# A minibinder on the helical face of a Nocardioides response regulator

The binder covers a patch of helices and adjoining loops on a response regulator from Nocardioides, where hydrophobic side chains lie among acidic ones.

Target sequence: MVNTLVVDDDVDVLEFVAALLGRAGHEVTTSVNGLEAFDLLLAEDFDLCVLDHELPGLTGLEIAGAFRESGKTTRFVLVSGLTRLKLEGAEPIHEFVRKPFDPDQFLKIVKELLAT

Starting minibinder: MKSKKEALEELRREIEELAESKGNISAVLKLRIYAAGKLSAEKFLKILERKGADEELKEKVREFIRIHQ

Backbone model:
């Protein structure tokens, strides 16, 4: 069982990704709020966080970067509408997925990430 | 007459509001890591010094740590 947090302030995207991962066998927790999501990441042990970059008041990179200080090992997939992110020293982010995305390709990326 | 828990919650809000007004989301996130028991007081204060955090912010964080411990 893969414990997964999905973070996106767009409820339609949040529900779509949660349903997609739920059908793939993940136990999914959702959050529309970046600071709430950060508190959840600290309080619970997630194997995976699917994290929107464009959140009100903070970015997905800021969340992932700060989380690194906690010593926890949750893996991050950053999701963004941007065509490309240039991320020097992006060790907190394990994969990047551009919106809109193909659901089958997304699941393949997630499966391959978790296999390593 | 506020409980210790209520005092910490209020002070956390004050710290976060001040940090946000200064554009310092990093301090907000570090405070949450400290409060969760995942960051030591020493390391938290060193990070604030290294990042050049505002003196008022540092004083409020020291007070939070004093009460929290």
């Amino acid at each position: 069982m893969v414990n997964t947090l999905v973070v996106d302030d767009d409820v339609d995207v949040l529900e779509f990704v949660a349903a997609l991962l739920g059908r793939a066998g993940h136990e999914v927790t959702t959050s529309v709020n970046g600071l709430e999501a950060f508190d959840l990441l600290l309080a619970e042990d997630f194997d995976l966080c699917v994290l929107d970059h464009e959140l009100p008041g903070l970015t997905g990179l800021e969340i992932a970067g700060a989380f690194r200080e906690s010593g926890k090992t949750t893996r991050f997939v950053l999701v963004s509408g941007l065509t490309r992110l240039k991320l020097e020293g992006a060790e907190p982010i394990h994969e990047f997925v551009r919106k809109p995305f193909d659901p089958d390709q997304f699941l393949k990326i997630v499966k391959e990430l978790l296999a390593t | 007459m506020k409980s210790k828990k209520e005092a910490l919650e209020e002070l956390r809000r004050e710290i976060e509001e001040l940090a946000e007004s200064k554009g310092n989301i990093s301090a907000v996130l570090k405070l949450r890591i400290y409060a969760a028991g995942k960051l030591s007081a020493e390391k938290f204060l060193k990070i604030l010094e290294r990042k050049g955090a505002d003196e008022e912010l540092k004083e409020k964080v020291r007070e939070f740590i004093r009460i929290h411990q």

All structures and outcomes here are computed, with no experiment behind them.

The binder's second helix supplies most starting contacts, with I25, L29 and I33 lying across target L58, F38, A66 and L42. Binder R32 and K43 form salt bridges with target D39 and E69, respectively. Mutations always refer to the binder, and each design is compared with the incumbent, the best so far.

## L29Q and A36V

The pair L29Q and A36V is predicted to destabilize the complex severely. Binder L29 lies against target F38, E62 and A66, and binder A36 against target L42, but the mutant has no reliable placement. Burying a polar amide may be costly, though valine could also crowd its site.

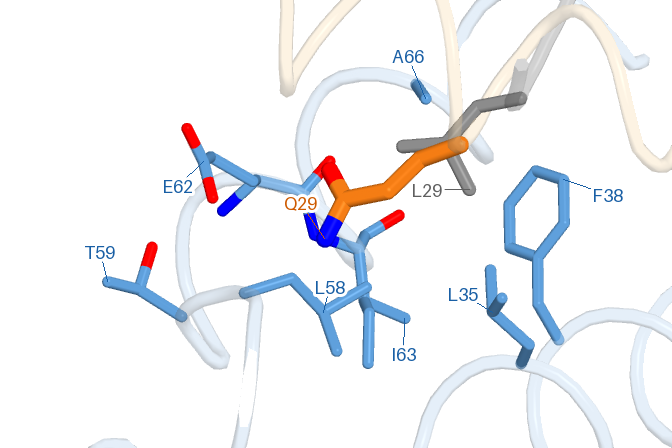
L29Q (old side chain gray, new orange) is laid onto the earlier pose near target F38, E62 and A66 (blue). Each close-up shows one of several predicted models, with close polar atoms joined by dashes; only those that persist from model to model count as bonds in the text.

## K30Y and F44L

With K30Y and F44L, the design ranks far better and becomes the incumbent. Lysine meets target E69, whereas tyrosine also covers A66, plausibly offering the helix a broader surface. Position 44 makes no lasting target contact either way, but its contribution cannot be separated. Binder L29 gains target L58 and I63, binder I47 gains target E69, and binder A36 leaves target L42.

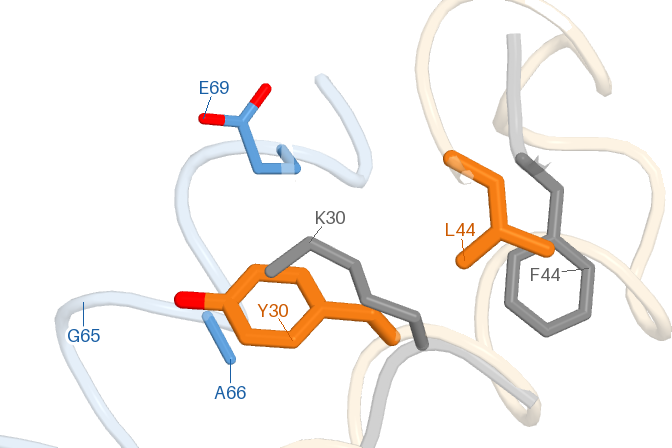
K30Y and F44L are shown with target G65, A66 and E69.

## L39R and K43H

L39R with K43H is predicted to be strongly deleterious. Binder L39 only grazes target E69, while binder K43 forms a salt bridge to it. No dependable complex emerges. Histidine, shorter and mostly uncharged, probably cannot keep that bridge, but the arginine may share responsibility.

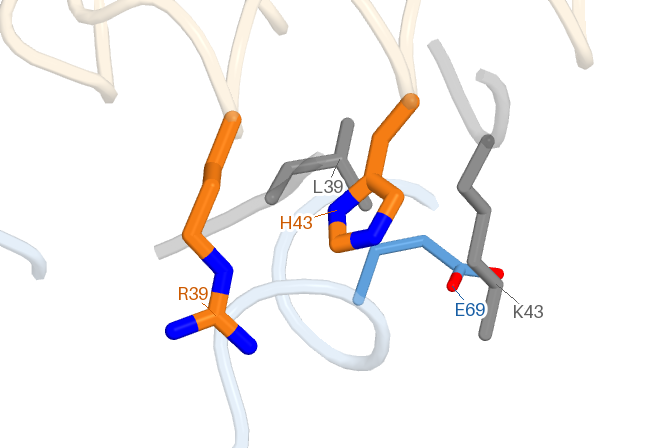
L39R and K43H are laid onto the earlier pose beside target E69.

## V28L and I47L

V28L and I47L together rank far worse. Position 28 loses its faint contact with target L35, and position 47 still rests against target E69. These small differences do not explain so large a drop.

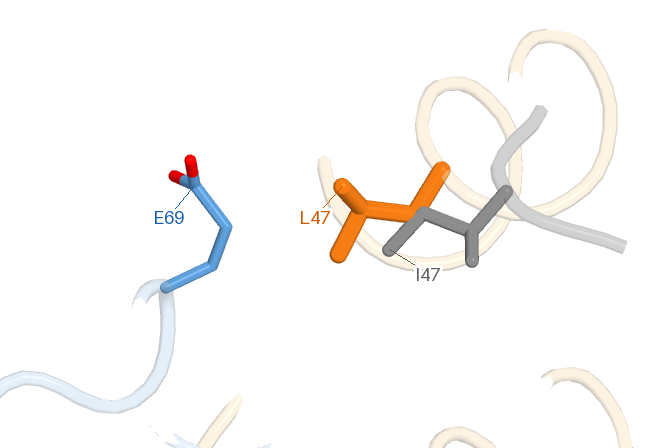
I47L is shown beside target E69.

## I33F and K38H

Combining I33F and K38H is predicted to destabilize the complex greatly. Binder I33 fits among target F38, L42, E69 and S70, and binder K38 reaches target S70 from a loop. The mutant cannot be placed with confidence. A phenyl ring may be too bulky here, although histidine's effect is unresolved.

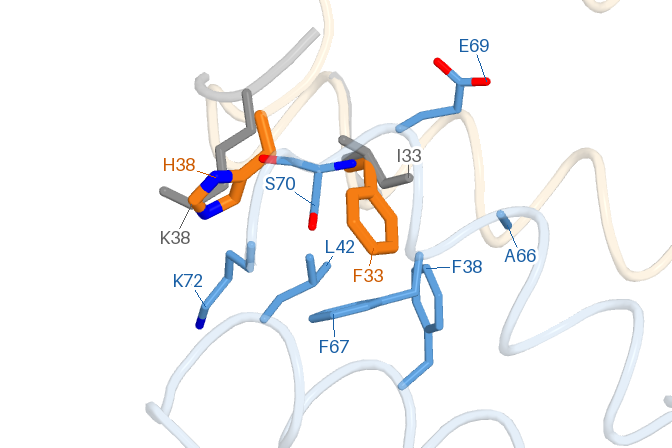
I33F and K38H are laid onto the earlier pose near target F38, L42 and S70.

## L29M

L29M alone ranks far worse. Methionine keeps leucine's contacts with target F38, L58, I63 and A66 and adds E62, but binder R32 loses target F38. Hydrophobicity is evidently insufficient: the site may prefer leucine's branched shape to a longer, flexible chain.

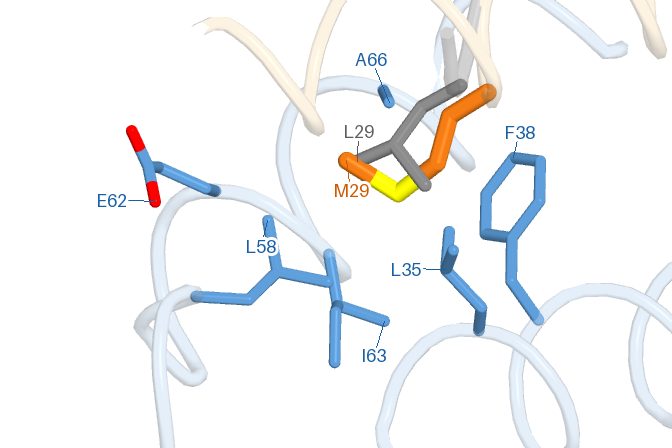
L29M is shown among target F38, L58, E62, I63 and A66.

## S26A

S26A is predicted to be neutral, and the incumbent stays. Serine's light touch on target L58 and E62 disappears, as does the contact between binder L29 and target I63. The hydroxyl appears to contribute little.

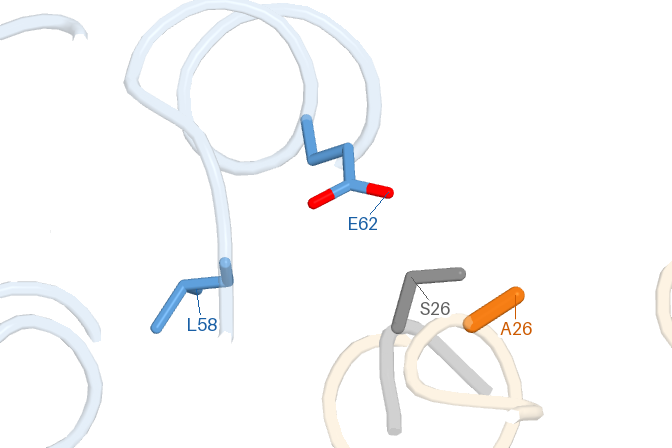
S26A is shown near target L58 and E62.

## L29Y and R32H

The design carrying L29Y and R32H ranks far worse and has no trustworthy binding mode. Tyrosine brings a large ring to leucine's place beside target F38. Histidine replaces an arginine that lies along target L35 and F38 and pairs with D39. Crowding or a lost salt bridge could each account for the result.

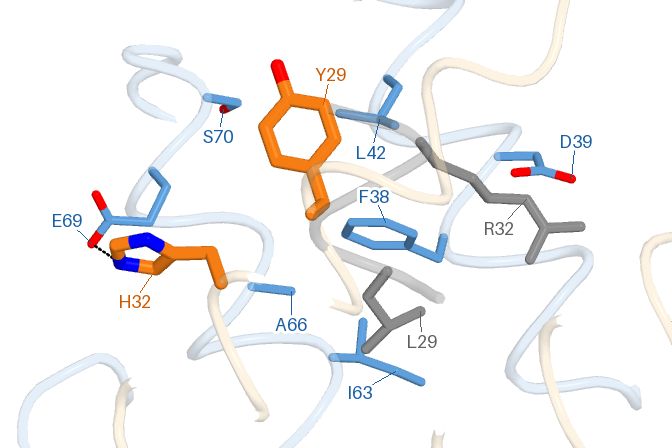
L29Y and R32H are shown with target F38, D39, I63 and A66.

## S26A and Y30G

Pairing S26A with Y30G is predicted to be highly deleterious, leaving the binder's placement uncertain. Since S26A alone is neutral, suspicion falls on glycine, which removes the ring covering target A66 and E69 and may also loosen the binder's helix.

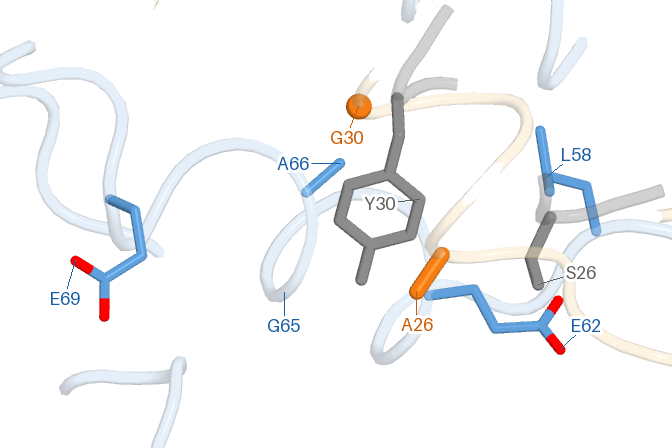
S26A and Y30G are shown with target L58, E62, A66 and E69.

## Y30G and I33A

Y30G with I33A ranks worse. Position 30 loses its hold on the target, and alanine at 33 keeps target F38 and L42 but releases E69 and S70. Among other shifts, binder K43 loses its bridge to target E69, while binder I25 and L39 gain target E62 and E69, respectively. Such rearrangement might explain why Y30G accompanies a milder loss here.

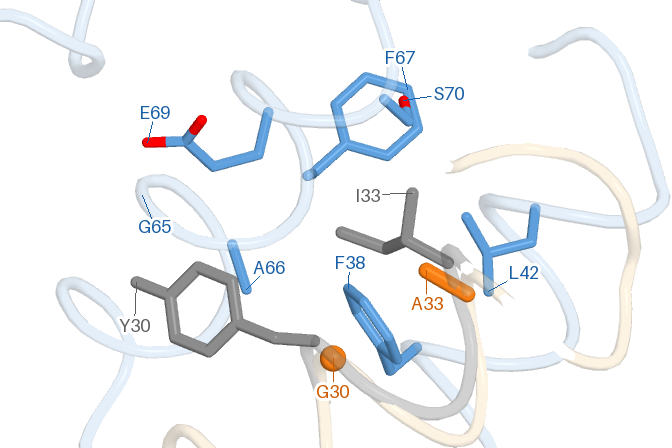
Y30G and I33A are shown with target F38, L42, A66 and E69.

## Y30A and K38G

Together, Y30A and K38G are predicted to destabilize the complex sharply, and no convincing arrangement is found. The mutations strip away side chains that meet target A66, E69 and S70. Alanine suits a helix, so lost contact surface is a plausible cause, though the loop glycine may also matter.

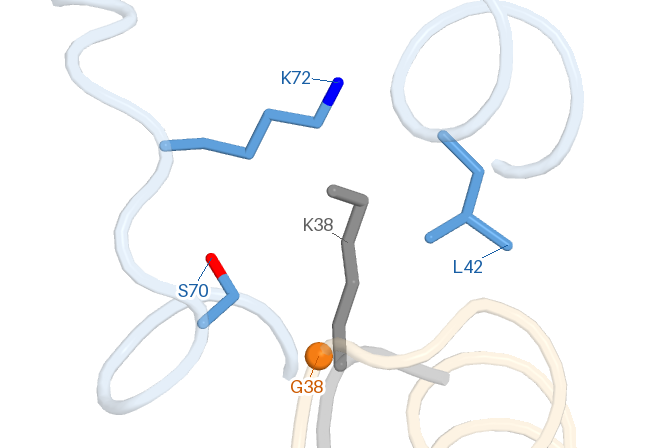
K38G is shown near target L42, S70 and K72.

## L29A

L29A ranks far worse, with no well-defined complex. A methyl group presumably cannot fill the space that leucine occupies among target F38, L58, I63 and A66. As a lone mutation, it points directly to the importance of position 29.

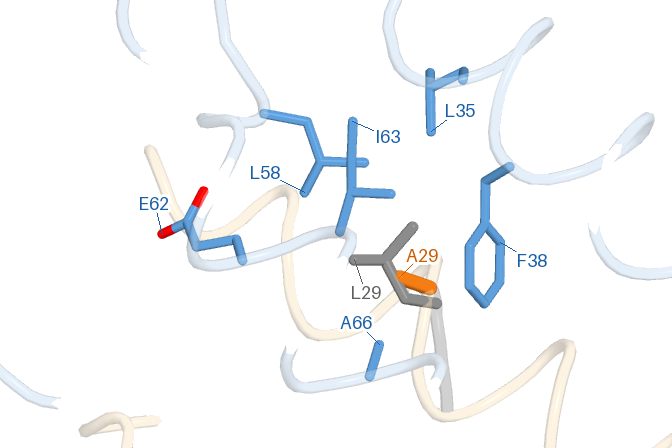
L29A is shown with target F38, L58, I63 and A66.

## L18I and K22E

L18I and K22E leave the ranking essentially unchanged and are not retained. Both lie in the binder's first helix and have no persistent target contact before or after, which may be why even a charge reversal is tolerated.

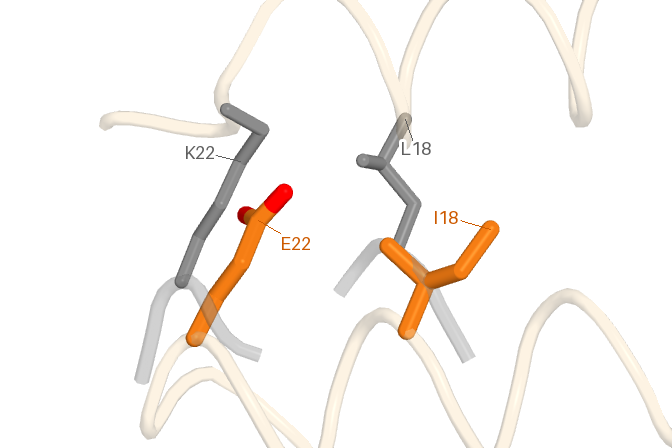
L18I and K22E are shown with no target residue close enough to draw.

## V28A and K38R

V28A with K38R is predicted to be beneficial, giving a new incumbent. Position 28 still just brushes target L35. Like lysine, arginine contacts target S70, but it adds a hydrogen bond to that residue's backbone and rests against target K72. This bond may outweigh the nearby like charge, although neither mutation is tested alone.

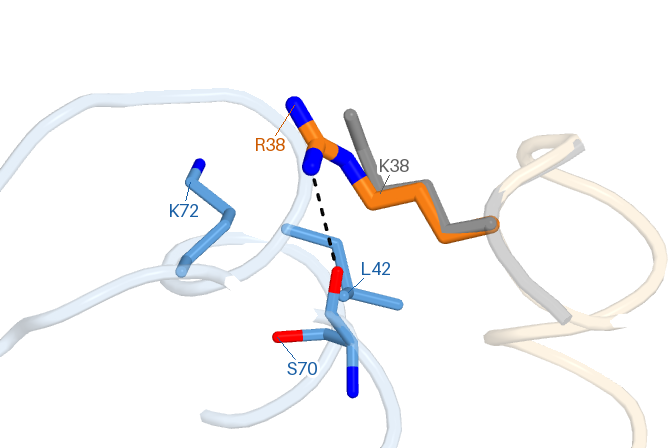
K38R is shown with target L42, S70 and K72.

## I25L

I25L is predicted to stabilize the complex and is carried forward. Isoleucine meets target L58, while leucine also reaches L35 and G57. Branching farther from the backbone seems to spread the same hydrophobic bulk more effectively over this end of the site.

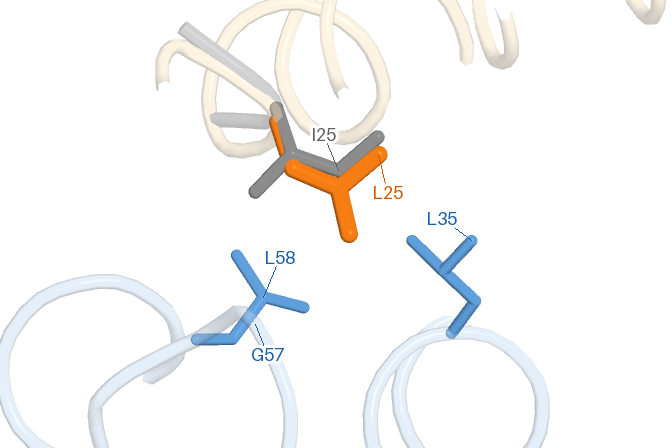
I25L is shown with target L35, G57 and L58.

## R12K and R38P

With R12K and R38P, the design ranks worse. Position 12 loses a marginal contact with target D39. Proline still touches target S70 but gives up the backbone hydrogen bond and the K72 contact, and binder I33 also loses target S70. The result fits a useful role for binder R38 without isolating it.

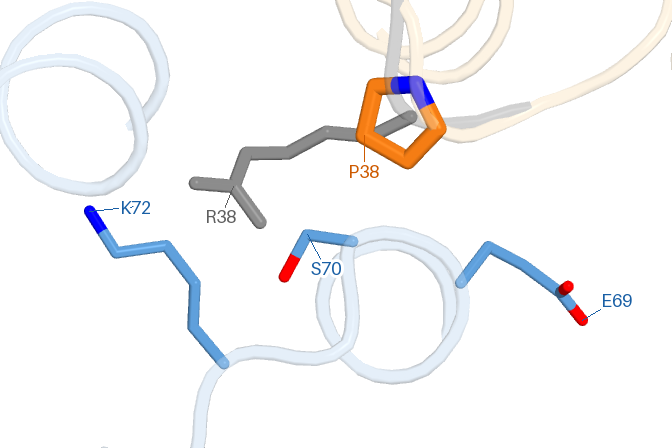
R38P is shown near target E69, S70 and K72.

## A28W and L29V

A28W plus L29V is predicted to be strongly deleterious. Tryptophan makes fuller contact with target L35, but valine keeps only target F38, losing L58, I63 and A66. The shorter side chain probably underfills the site, and tryptophan's bulk may add to the problem.

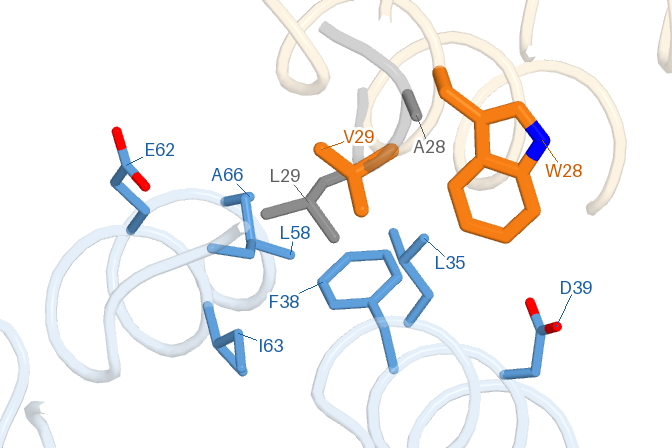
A28W and L29V are shown with target L35, F38, L58 and I63.

## Y30M and K43R

Y30M and K43R rank far worse, and the modelled placement is unreliable. Binder K43 has no consistent target contact in this incumbent, whereas binder Y30 covers target A66 and E69. Flexible methionine may be a poor substitute for the flat ring, though an effect of arginine cannot be excluded.

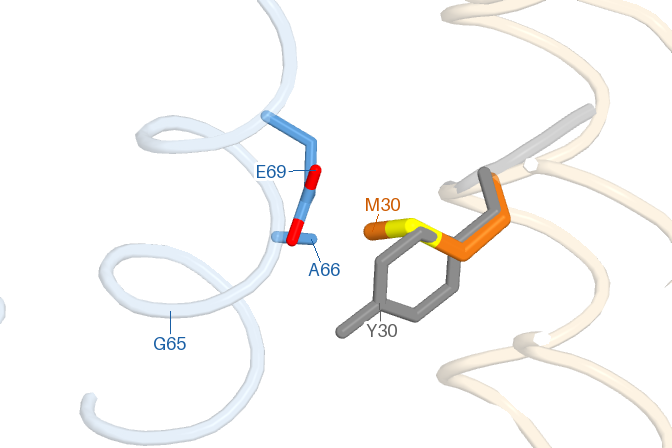
Y30M is laid onto the earlier pose near target G65, A66 and E69.

## The final design

The overall best design carries I25L, V28A, K30Y, K38R and F44L. It ranks far better than the start, and its interface is predicted with confidence.

Final sequence: MKSKKEALEELRREIEELAESKGNLSAALYLRIYAAGRLSAEKLLKILERKGADEELKEKVREFIRIHQ

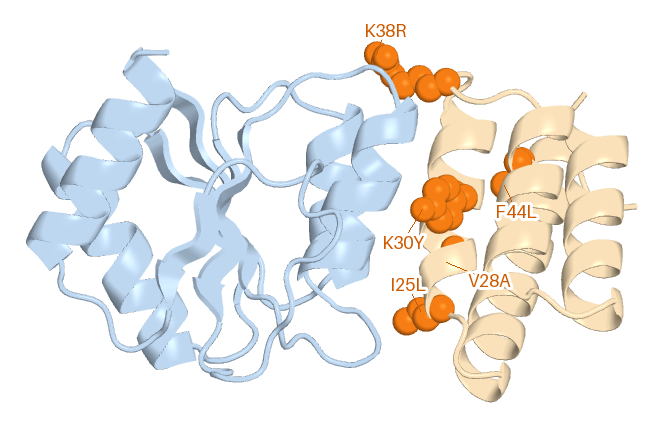
The final complex shows the target in pale blue, the binder in pale orange and the side chains that differ from the start as orange spheres.

## What the predictions favor against this target

The predictions favor a binder helix that lays closely fitting hydrophobic side chains across the patch. The clearest single-mutation evidence supports leucine at 25, against target L35, G57 and L58, and leucine at 29, against target F38, L58, I63 and A66. Paired mutations support tyrosine at 30, over target A66 and E69, and a medium-sized aliphatic such as isoleucine at 33, beside target F38 and L42.

Around this core, the preferred models have binder R32 bridging to target D39, binder R38 hydrogen bonding to the backbone of target S70, and binder I47 resting against target E69, although none is tested alone. Binder positions 18, 22 and 26 tolerate the mutations tried.

The predictions argue against replacing binder L29, even with methionine, and against shrinking binder Y30. Designs with a larger side chain at 28, or a smaller or aromatic one at 33, also rank worse, though always alongside a second mutation. Shape appears to matter as much as hydrophobicity, and extra contacts alone do not ensure better predicted binding.